# Side-chain swaps in a minibinder against MutT

An arginine sat at the centre of the site, on a helix that also carried valine, methionine, leucine and glutamate, with an acidic loop to one side and short strands to the other. The target was the DNA mismatch repair protein MutT, or possibly one domain of it, and the binder was a helical miniprotein of 63 residues.

Target sequence: MPIPDFIVEIRRKIGTDPLWLPGVKAAVTRENQGTEVLLVQRADNGKWTLPAGILEPGEEPAVGCMREVLEETGIEARVTKLAGIATTDLMVYPNGDQAQYLDIIFALEYFSGTAHVADDENLAVQWSKVDDLPADCPPKHRRAIEWALDNSPAPKFVT

Starting binder sequence: DRPEDFLRRALSLLRIIKAQATTPWGKRNLRRVGRRYLRKAEAWRDAGGSQEYVEEILEIMAQ

A model of the two together, with the target as the first chain:
């Protein structure tokens, strides 16, 4: 989906300077002869990552996570637990915009839909076996998947 | 999946957002998301699809 309006307004004032924003990562899983996770291939860097997005003002994090999954991939998924919280790396976008996120990671279970590119921000969408992720899936996305698959209901964090 | 399939799922999510829209920021979020889905529903109607999705989205957005 397009950059949220509140970000557009801020960017008019600060240009490309780094922003600290609340974001979500969605580890959507399904069982299909083993566990698969939903991945998107980002248009901006070509890497295979979890669906992710910026929380909008007034939006509950779990709801925003389900919204981002639907809008990016066409998949309806339901949050099953808070997998953990962390900080992302600094993101530098092609237009020079910079952001780093409070990273709120949810585990979600597939409910319905056929995965496809449903917005302009991704090149491809696929289900990947959790034991055979794309080589270019970044370490913090691999960690998020690991946290989501952990059997403990307690959310993870970095100390 | 068809545009109509997306709209059915979008309506389900929009009802969840409506149920949580109890603060000024939450209500603003409902309107923002609702307008985005309304545009998709209008595109579906204009392409020959049902207008019921436009009507349902407008109903959900009405307080």
């Amino acid at each position: 989906m397009p950059i949220p309006d509140f970000i557009v307004e801020i960017r008019r004032k600060i240009g490309t300077d780094p922003l600290w924003l609340p974001g979500v990562k969605a580890a959507v899983t399904r069982e299909n002869q083993g566990t698969e996770v939903l991945l998107v291939q980002r248009a901006d860097n070509g890497k295979w990552t979890l669906p992710a997005g910026i929380l909008e003002p007034g939006e509950e994090p779990a709801v925003g996570c389900m919204r981002e999954v639907l809008e990016e991939t066409g998949i309806e998924a339901r949050v099953t637990k808070l997998a953990g919280i962390a900080t992302t790396d600094l993101m530098v976008y092609p237009n020079g915009d910079q952001a780093q996120y409070l990273d709120i990671i949810f585990a979600l279970e597939y409910f319905s839909g056929t995965a496809h590119v449903a917005d302009d921000e991704n090149l491809a969408v696929q289900w990947s076996k959790v034991d055979d992720l794309p080589a270019d899936c970044p370490p913090k996305h691999r960690r998020a998947i690991e946290w989501a698959l952990d059997n403990s209901p307690a959310p993870k964090f970095v100390t | 999946d068809r545009p109509e399939d997306f709209l059915r799922r979008a309506l389900s999510l929009l009802r969840i957002i409506k149920a949580q829209a109890t603060t000024p920021w939450g209500k603003r979020n409902l309107r923002r998301v609702g307008r985005r889905y309304l545009r998709k529903a209008e595109a579906w109607r204009d392409a020959g699809g049902s207008q019921e999705y436009v009507e349902e989205i407008l109903e959900i957005m009405a307080q």

Every structure described here, and every gain, loss or tie, was a computational estimate rather than a measurement. All swaps were made in the binder, and each mutant was compared with the parent, the best design up to that point.

## 1. Positions 13, 25 and 33

Leucine 13 was changed to phenylalanine, tryptophan 25 to phenylalanine and valine 33 to alanine. Leu13 and Val33 had rested against target Arg67, and Trp25 against target Pro57. Together the swaps rendered the binder much less sticky in the prediction. No reliable pose emerged, and the loss could not be assigned to any one swap.

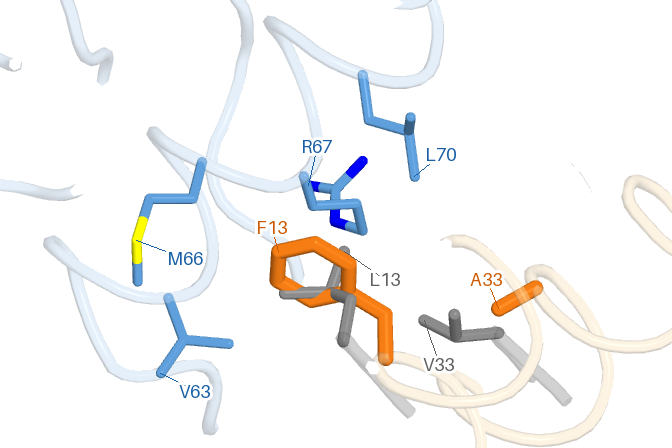
Leucine 13 to phenylalanine and valine 33 to alanine near target Val63, Met66, Arg67 and Leu70, with old side chains gray, new ones orange and target residues blue. These views use one predicted model apiece and draw its polar contacts as dashes; a bond that most other predictions lack is treated as absent in the text.

## 2. Position 2

Arginine 2, which had no lasting contact with the target, was changed to leucine. With this swap, binding was expected to increase relative to the parent. Leu2 packed against target His116, while binder Asp1 lost its contact with target Gly113. A nonpolar side chain probably suited the face of the histidine ring better than a flexible, charged one. This mutant became the parent.

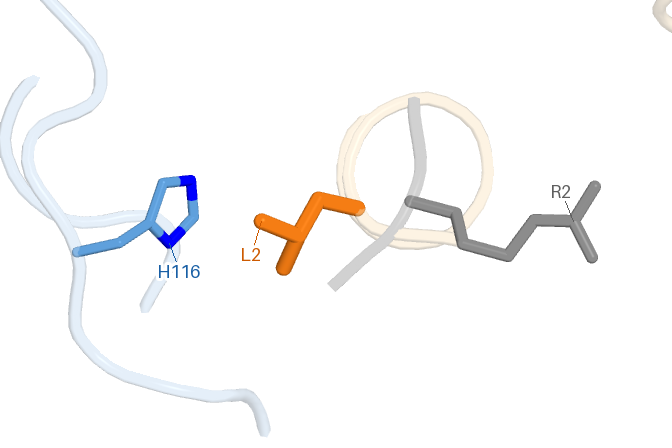
Arginine 2 to leucine beside target His116.

## 3. Positions 6, 28 and 32

This mutant combined phenylalanine 6 to aspartate, arginine 28 to lysine and arginine 32 to glutamine. Phe6 had lain against target Leu70, and Arg28 had no steady partner. Arg32 had formed a salt bridge with target Glu56, close to the like charge of target Arg67. The mutant was predicted to bind less strongly than the parent.

Asp6 hydrogen-bonded to target His116, Lys28 stayed unengaged, Gln32 only grazed target Glu56, and binder Asn29 met target Glu59. The new contacts apparently did not repay the loss of nonpolar packing and a salt bridge.

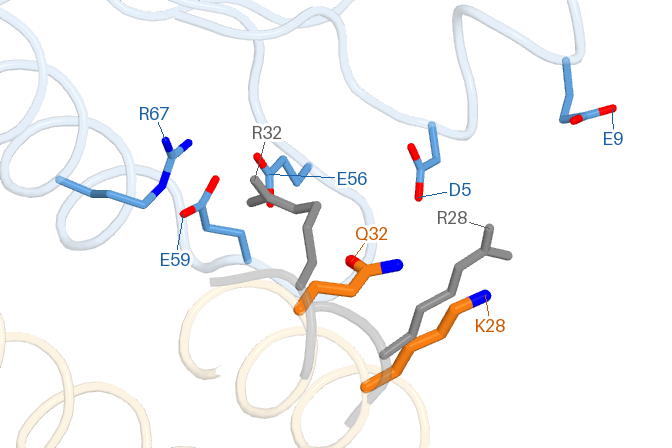
Arginine 32 to glutamine and arginine 28 to lysine, with target Glu56, Glu59 and Arg67.

## 4. Positions 6, 12 and 25

Phenylalanine 6 and serine 12 were each changed to lysine, and tryptophan 25 to valine. The old residues had covered target Leu70, brushed target Glu76 and packed against target Pro57, respectively. The mutant's computed affinity was far lower than the parent's. It had no dependable pose. A charge beside target Leu70 may have contributed, but the swaps were not separated.

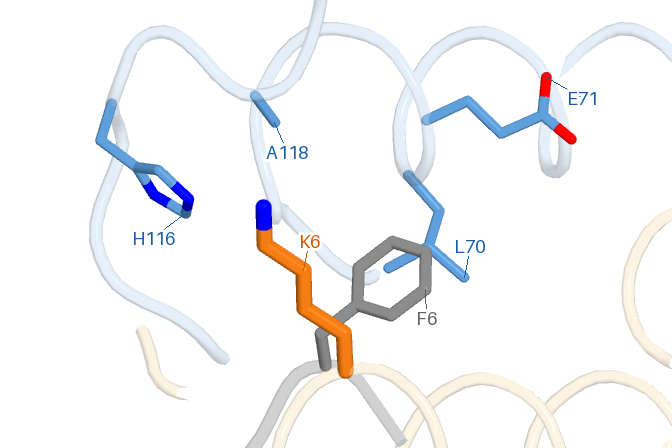
Phenylalanine 6 to lysine near target Leu70, Glu71, His116 and Ala118.

## 5. Positions 2, 13 and 25

The swaps were leucine 2 to glycine, leucine 13 to methionine and tryptophan 25 to tyrosine, at positions touching target His116, Arg67 and Pro57, respectively. The modelled grip was looser than before. Met13 reached target Met66 as well as Arg67, and Tyr25 still met target Pro57, but Gly2 held nothing. Losing the histidine contact was a plausible cause, though not an isolated one.

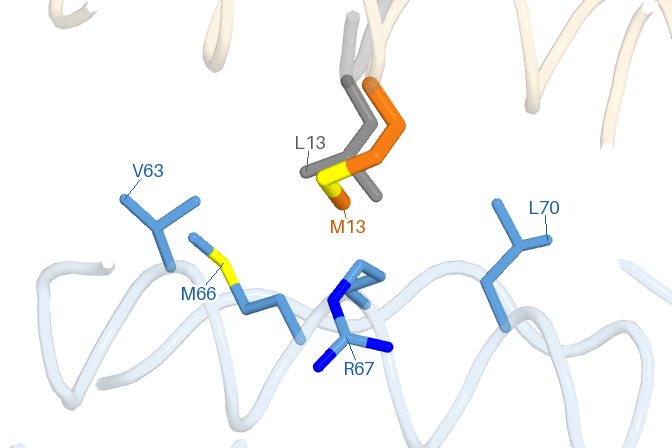
Leucine 13 to methionine among target Val63, Met66, Arg67 and Leu70.

## 6. Position 13

Leucine 13, which lay against target Arg67, was changed to phenylalanine on its own. The swap made the binder far less sticky in the model. Phe13 spread over target Val63, Met66, Arg67 and Leu70, and binder Asn29 and Arg36 picked up target Glu56 and Pro2, respectively. However, binder Ile17 came away from target Val63. The ring may have been too bulky here, shifting the helices instead of improving their fit.

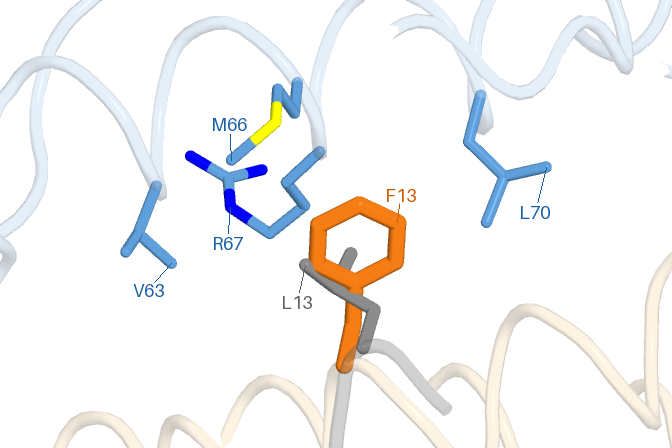
Leucine 13 to phenylalanine among target Val63, Met66, Arg67 and Leu70.

## 7. Position 17

Isoleucine 17, in contact with target Val63, was changed to threonine. Binding was expected to fall steeply relative to the parent. Thr17 scarcely reached the valine. Threonine is branched like isoleucine but is shorter and carries a hydroxyl, so it probably covered this nonpolar patch poorly.

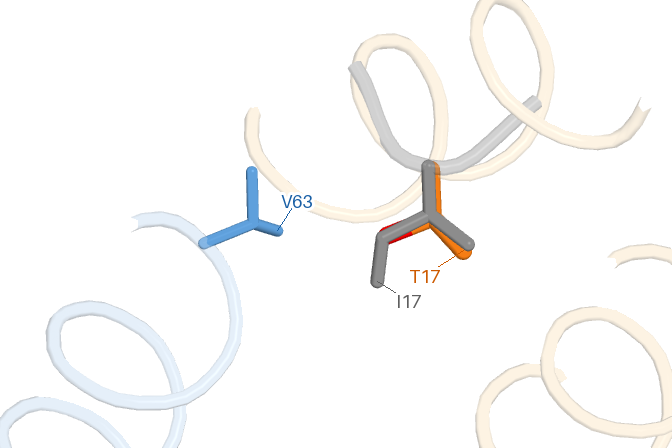
Isoleucine 17 to threonine beside target Val63.

## 8. Position 32

Arginine 32, the salt-bridge partner of target Glu56, was changed to proline. This mutant was predicted to bind much more weakly than the parent. Pro32 only brushed target Asp5, while binder Arg36 met target Pro2 and binder Lys40 hydrogen-bonded to the backbone of target Ala118. The salt bridge was gone, and proline, which lacks a backbone amide hydrogen, may also have distorted the second helix.

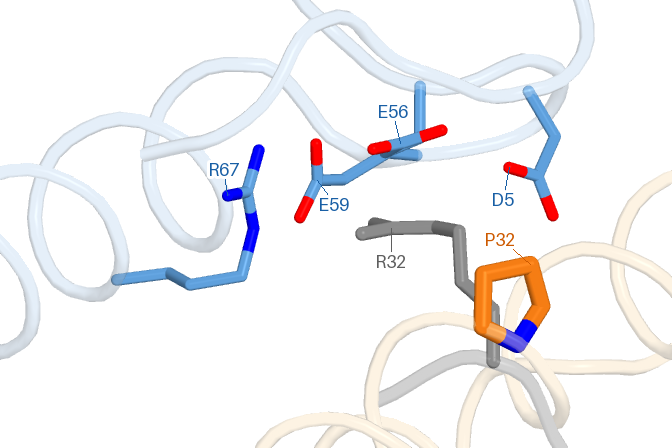
Arginine 32 to proline, with target Asp5, Glu56, Glu59 and Arg67.

## 9. Position 6

Phenylalanine 6, resting on target Leu70, was changed to leucine. The modelled affinity was far below the parent's. No trustworthy pose remained, which suggested that nonpolar character alone could not replace the ring. The contacts did not explain why this mild swap fared worse than the triple mutant carrying Asp6.

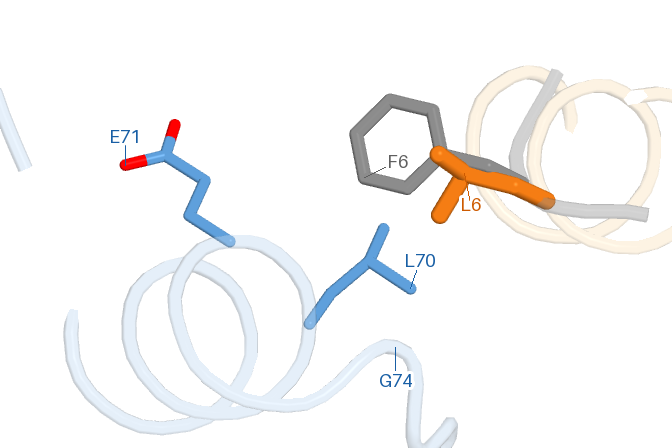
Phenylalanine 6 to leucine near target Leu70, Glu71 and Gly74.

## 10. Position 33

Valine 33, which touched target Arg67, was changed to glutamate. The predicted grip was much looser than before. Glu33 still packed against the arginine but sat near target Glu71, where like charges probably repelled. Binder Arg9 lost its bonds to target Glu76 and Ser112, and binder Ile17 left target Val63. New contacts with target Pro57, Leu70 and Gly74 apparently did not compensate.

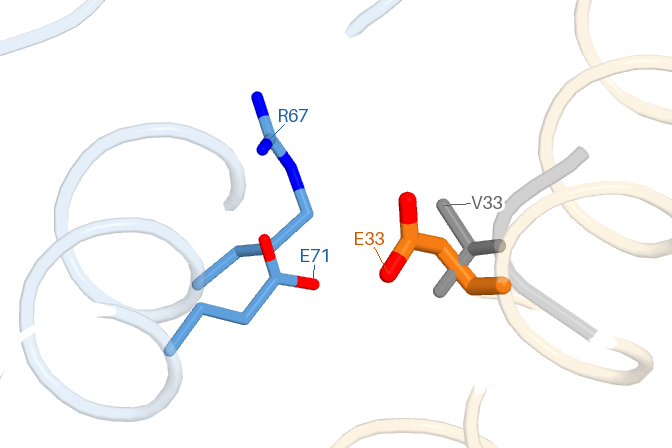
Valine 33 to glutamate near target Arg67 and Glu71.

## 11. Position 10

Alanine 10, in glancing contact with target Leu70, was changed to lysine. The swap left the binder much less sticky by computation. Lys10 came no closer to gripping the leucine, and neighbouring binder Arg9 lost its salt bridge to target Glu76 and its packing against target Ser112. The long, charged side chain may have disturbed a spot better suited to a small one.

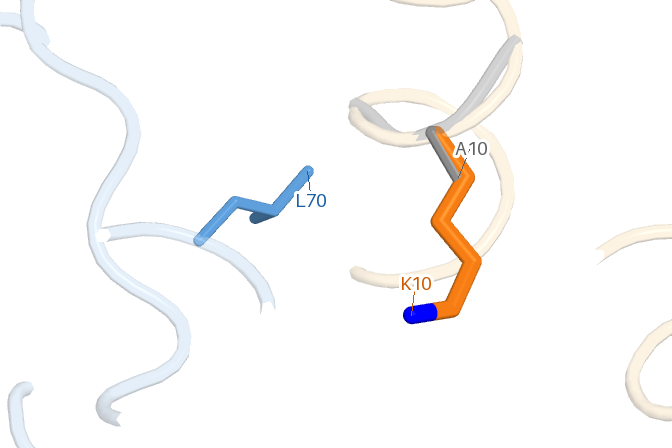
Alanine 10 to lysine beside target Leu70.

## 12. Positions 32, 37 and 40

Arginine 32 was changed to histidine, tyrosine 37 to lysine and lysine 40 to tryptophan. Arg32 had paired with target Glu56, Tyr37 had packed against and hydrogen-bonded to target Glu71, and Lys40 had grazed target Ala118. Binding was expected to drop sharply relative to the parent. The model settled on no reliable pose, perhaps because two polar anchors were replaced at once.

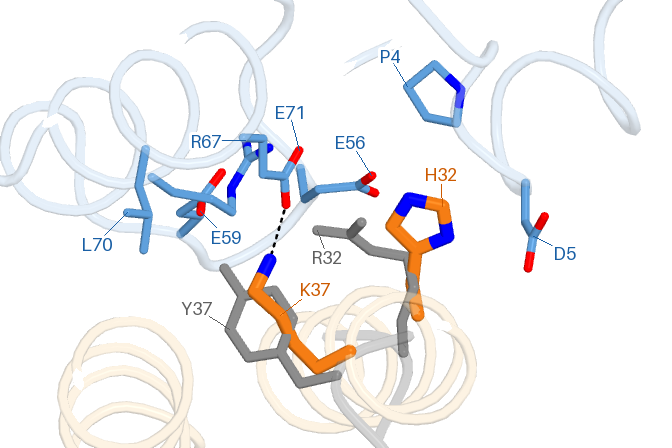
Arginine 32 to histidine and tyrosine 37 to lysine, with target Glu56, Arg67, Leu70 and Glu71.

## 13. Position 33

Valine 33, lying against target Arg67, was changed to phenylalanine. The mutant was predicted to bind more strongly than the parent. Phe33 packed against target Glu56, Glu59 and Arg67, probably filling space that valine had left open without adding charge. An aromatic ring can also interact favorably with an arginine's positive charge.

Binder Leu2 gained target Thr114, binder Leu13 gained target Leu70, and binder Ser12 hydrogen-bonded to target Glu76. Binder Arg32 no longer sat close to target Arg67, although binder Ile17 slipped from target Val63. This mutant became the parent.

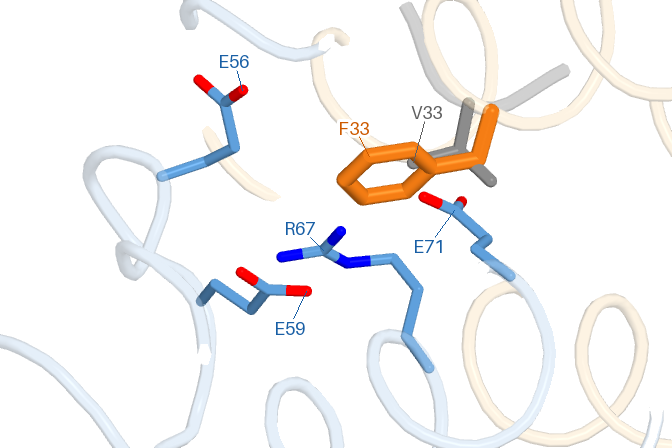
Valine 33 to phenylalanine among target Glu56, Glu59, Arg67 and Glu71.

## 14. Position 36

Arginine 36 was changed to glutamine. It had formed a salt bridge with target Glu71 while lying near the like charge of target Arg67. The mutant's computed affinity was much lower than the parent's. Gln36 kept a hydrogen bond to target Glu71, binder Phe33 lost target Glu59, and binder Arg32 met target Pro4. The salt bridge seemed to be worth more than any relief from repulsion.

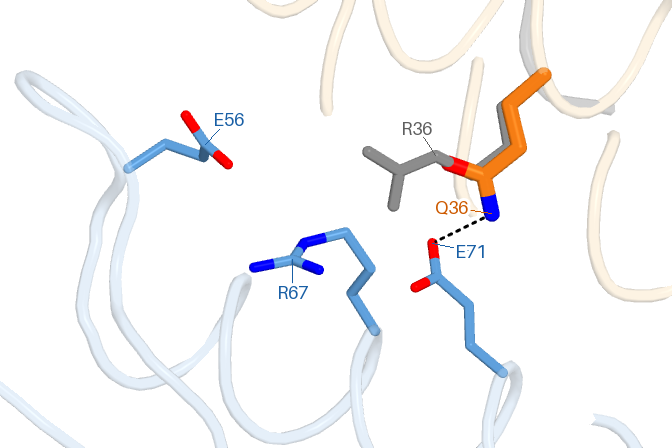
Arginine 36 to glutamine, with target Glu56, Arg67 and Glu71.

## 15. Position 12

Serine 12, hydrogen-bonded to target Glu76, was changed to arginine. The predicted grip was about as tight as before. Arg12 formed a salt bridge with that glutamate but also approached target Arg78, so attraction and repulsion may have cancelled. Binder Arg9 gained target Gly113, and binder Leu2 lost target Thr114. The parent was retained.

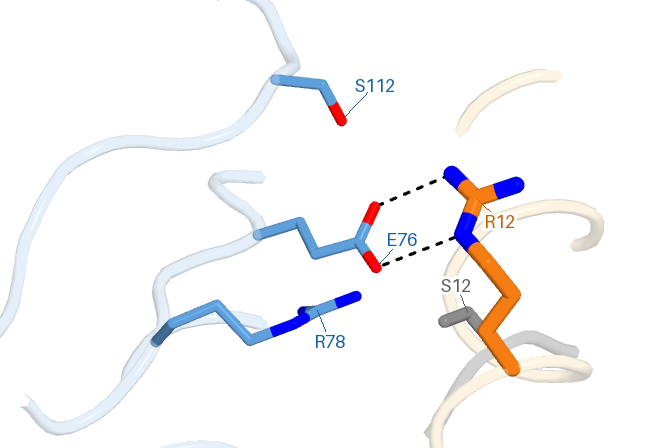
Serine 12 to arginine near target Glu76, Arg78 and Ser112.

## 16. Positions 9, 12 and 25

Arginine 9 was changed to alanine, serine 12 to arginine and tryptophan 25 to alanine. Arg9 had packed against target Leu70, Glu76 and Ser112, hydrogen-bonding to the last. Ser12 had bonded to target Glu76, and Trp25 had covered target Pro57 and Gly58. The three swaps rendered the binder stickier in the prediction.

Ala9 still touched target Leu70 and Glu76, and Arg12 formed a salt bridge to that glutamate, now clear of target Arg78. Ala25 only skimmed its loop, and binder Leu13 lost target Leu70. Since Arg12 alone had been neutral, removing Arg9 may have given it room, but a contribution from Ala25 could not be excluded. All three swaps passed into the new parent.

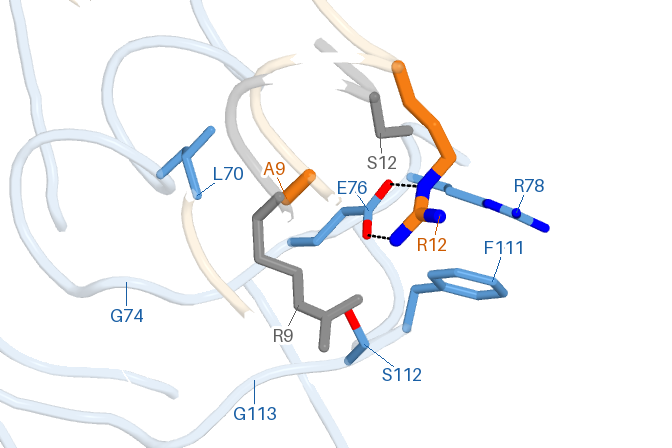
Arginine 9 to alanine and serine 12 to arginine, with target Leu70, Glu76, Arg78 and Ser112.

## 17. Positions 6, 13 and 36

This mutant combined phenylalanine 6 to methionine, leucine 13 to glutamine and arginine 36 to asparagine, at positions engaging target Leu70, Arg67 and Glu71, respectively. Binding was expected to decrease greatly relative to the parent.

Met6 touched target Leu70, Gly74 and His116. Gln13 packed against target Arg67 and Leu70 and hydrogen-bonded to the backbone of target Val63, and binder Gln20 reached target Glu60 and Val63. Asn36, however, found no partner, and binder Arg32, Phe33 and Tyr37 each lost packing against a target glutamate. The second helix's weakened hold probably outweighed the first helix's new contacts.

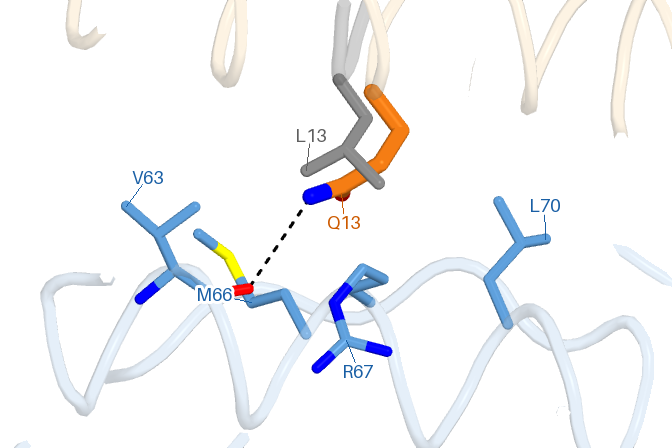
Leucine 13 to glutamine among target Val63, Met66, Arg67 and Leu70.

## 18. Positions 2, 29 and 36

Leucine 2 was changed to threonine, asparagine 29 to glutamate and arginine 36 to tyrosine. Leu2 had rested on target His116, Asn29 had hydrogen-bonded to the backbone of target Pro57, and Arg36 had paired with target Glu71. The mutant was predicted to bind far less strongly than the parent. It had no credible pose. An added negative charge beside the acidic loop and the removal of the salt bridge were both possible causes.

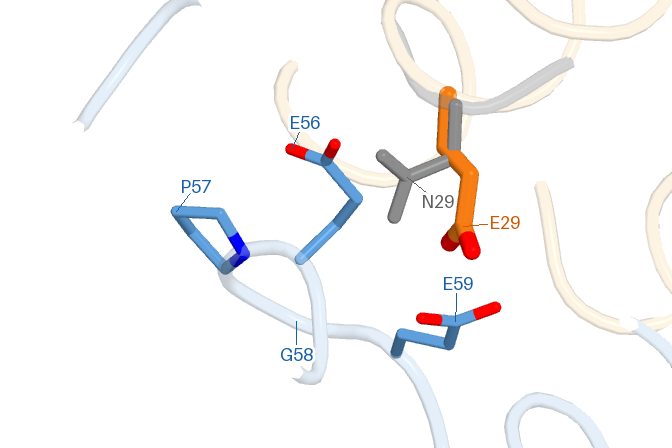
Asparagine 29 to glutamate, with the mutant laid onto the parent's pose beside target Glu56, Pro57, Gly58 and Glu59.

## The resulting design and the preferences of the site

Mutant 16 was the best design overall, with a confidently modelled interface and far stronger predicted binding than the start. It carried arginine 2 to leucine, arginine 9 to alanine, serine 12 to arginine, tryptophan 25 to alanine and valine 33 to phenylalanine.

Final binder sequence: DLPEDFLRAALRLLRIIKAQATTPAGKRNLRRFGRRYLRKAEAWRDAGGSQEYVEEILEIMAQ

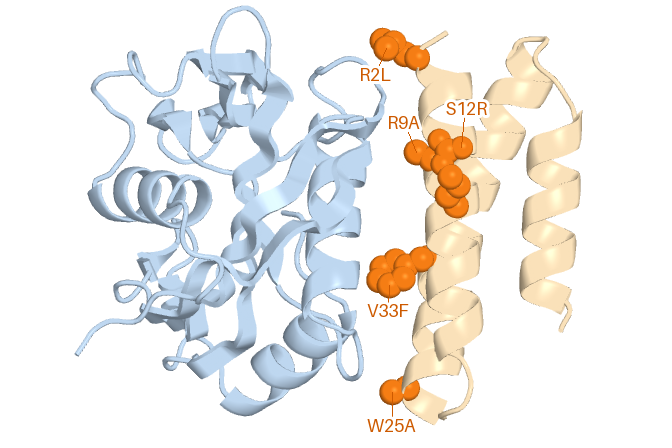
The whole final complex, with the target pale blue, the binder pale orange and the side chains that differ from the start as orange spheres.

Along the binder's first helix, the predictions favored nonpolar side chains of particular shapes: Leu2 on target His116, Phe6 on target Leu70, Leu13 on target Arg67, and Ile17 beside the unvaried Ile16 on target Val63. Arg12, paired with target Glu76, was favored only in the company of Ala9 and Ala25.

Along the second helix, they favored an aromatic ring at position 33, against target Arg67 and the acidic loop, flanked by Arg32 and Arg36 in salt bridges with target Glu56 and Glu71. Binder Asn29 and Tyr37 added hydrogen bonds to the backbone of target Pro57 and to target Glu71, though neither was varied alone.

The predictions argued against leucine at binder position 6, lysine at 10, phenylalanine at 13, threonine at 17, proline at 32 and glutamate at 33. Every mutant that gave up Arg32 or Arg36 also fared worse, and extra contacts were a poor guide to predicted binding when they came at the expense of existing ones.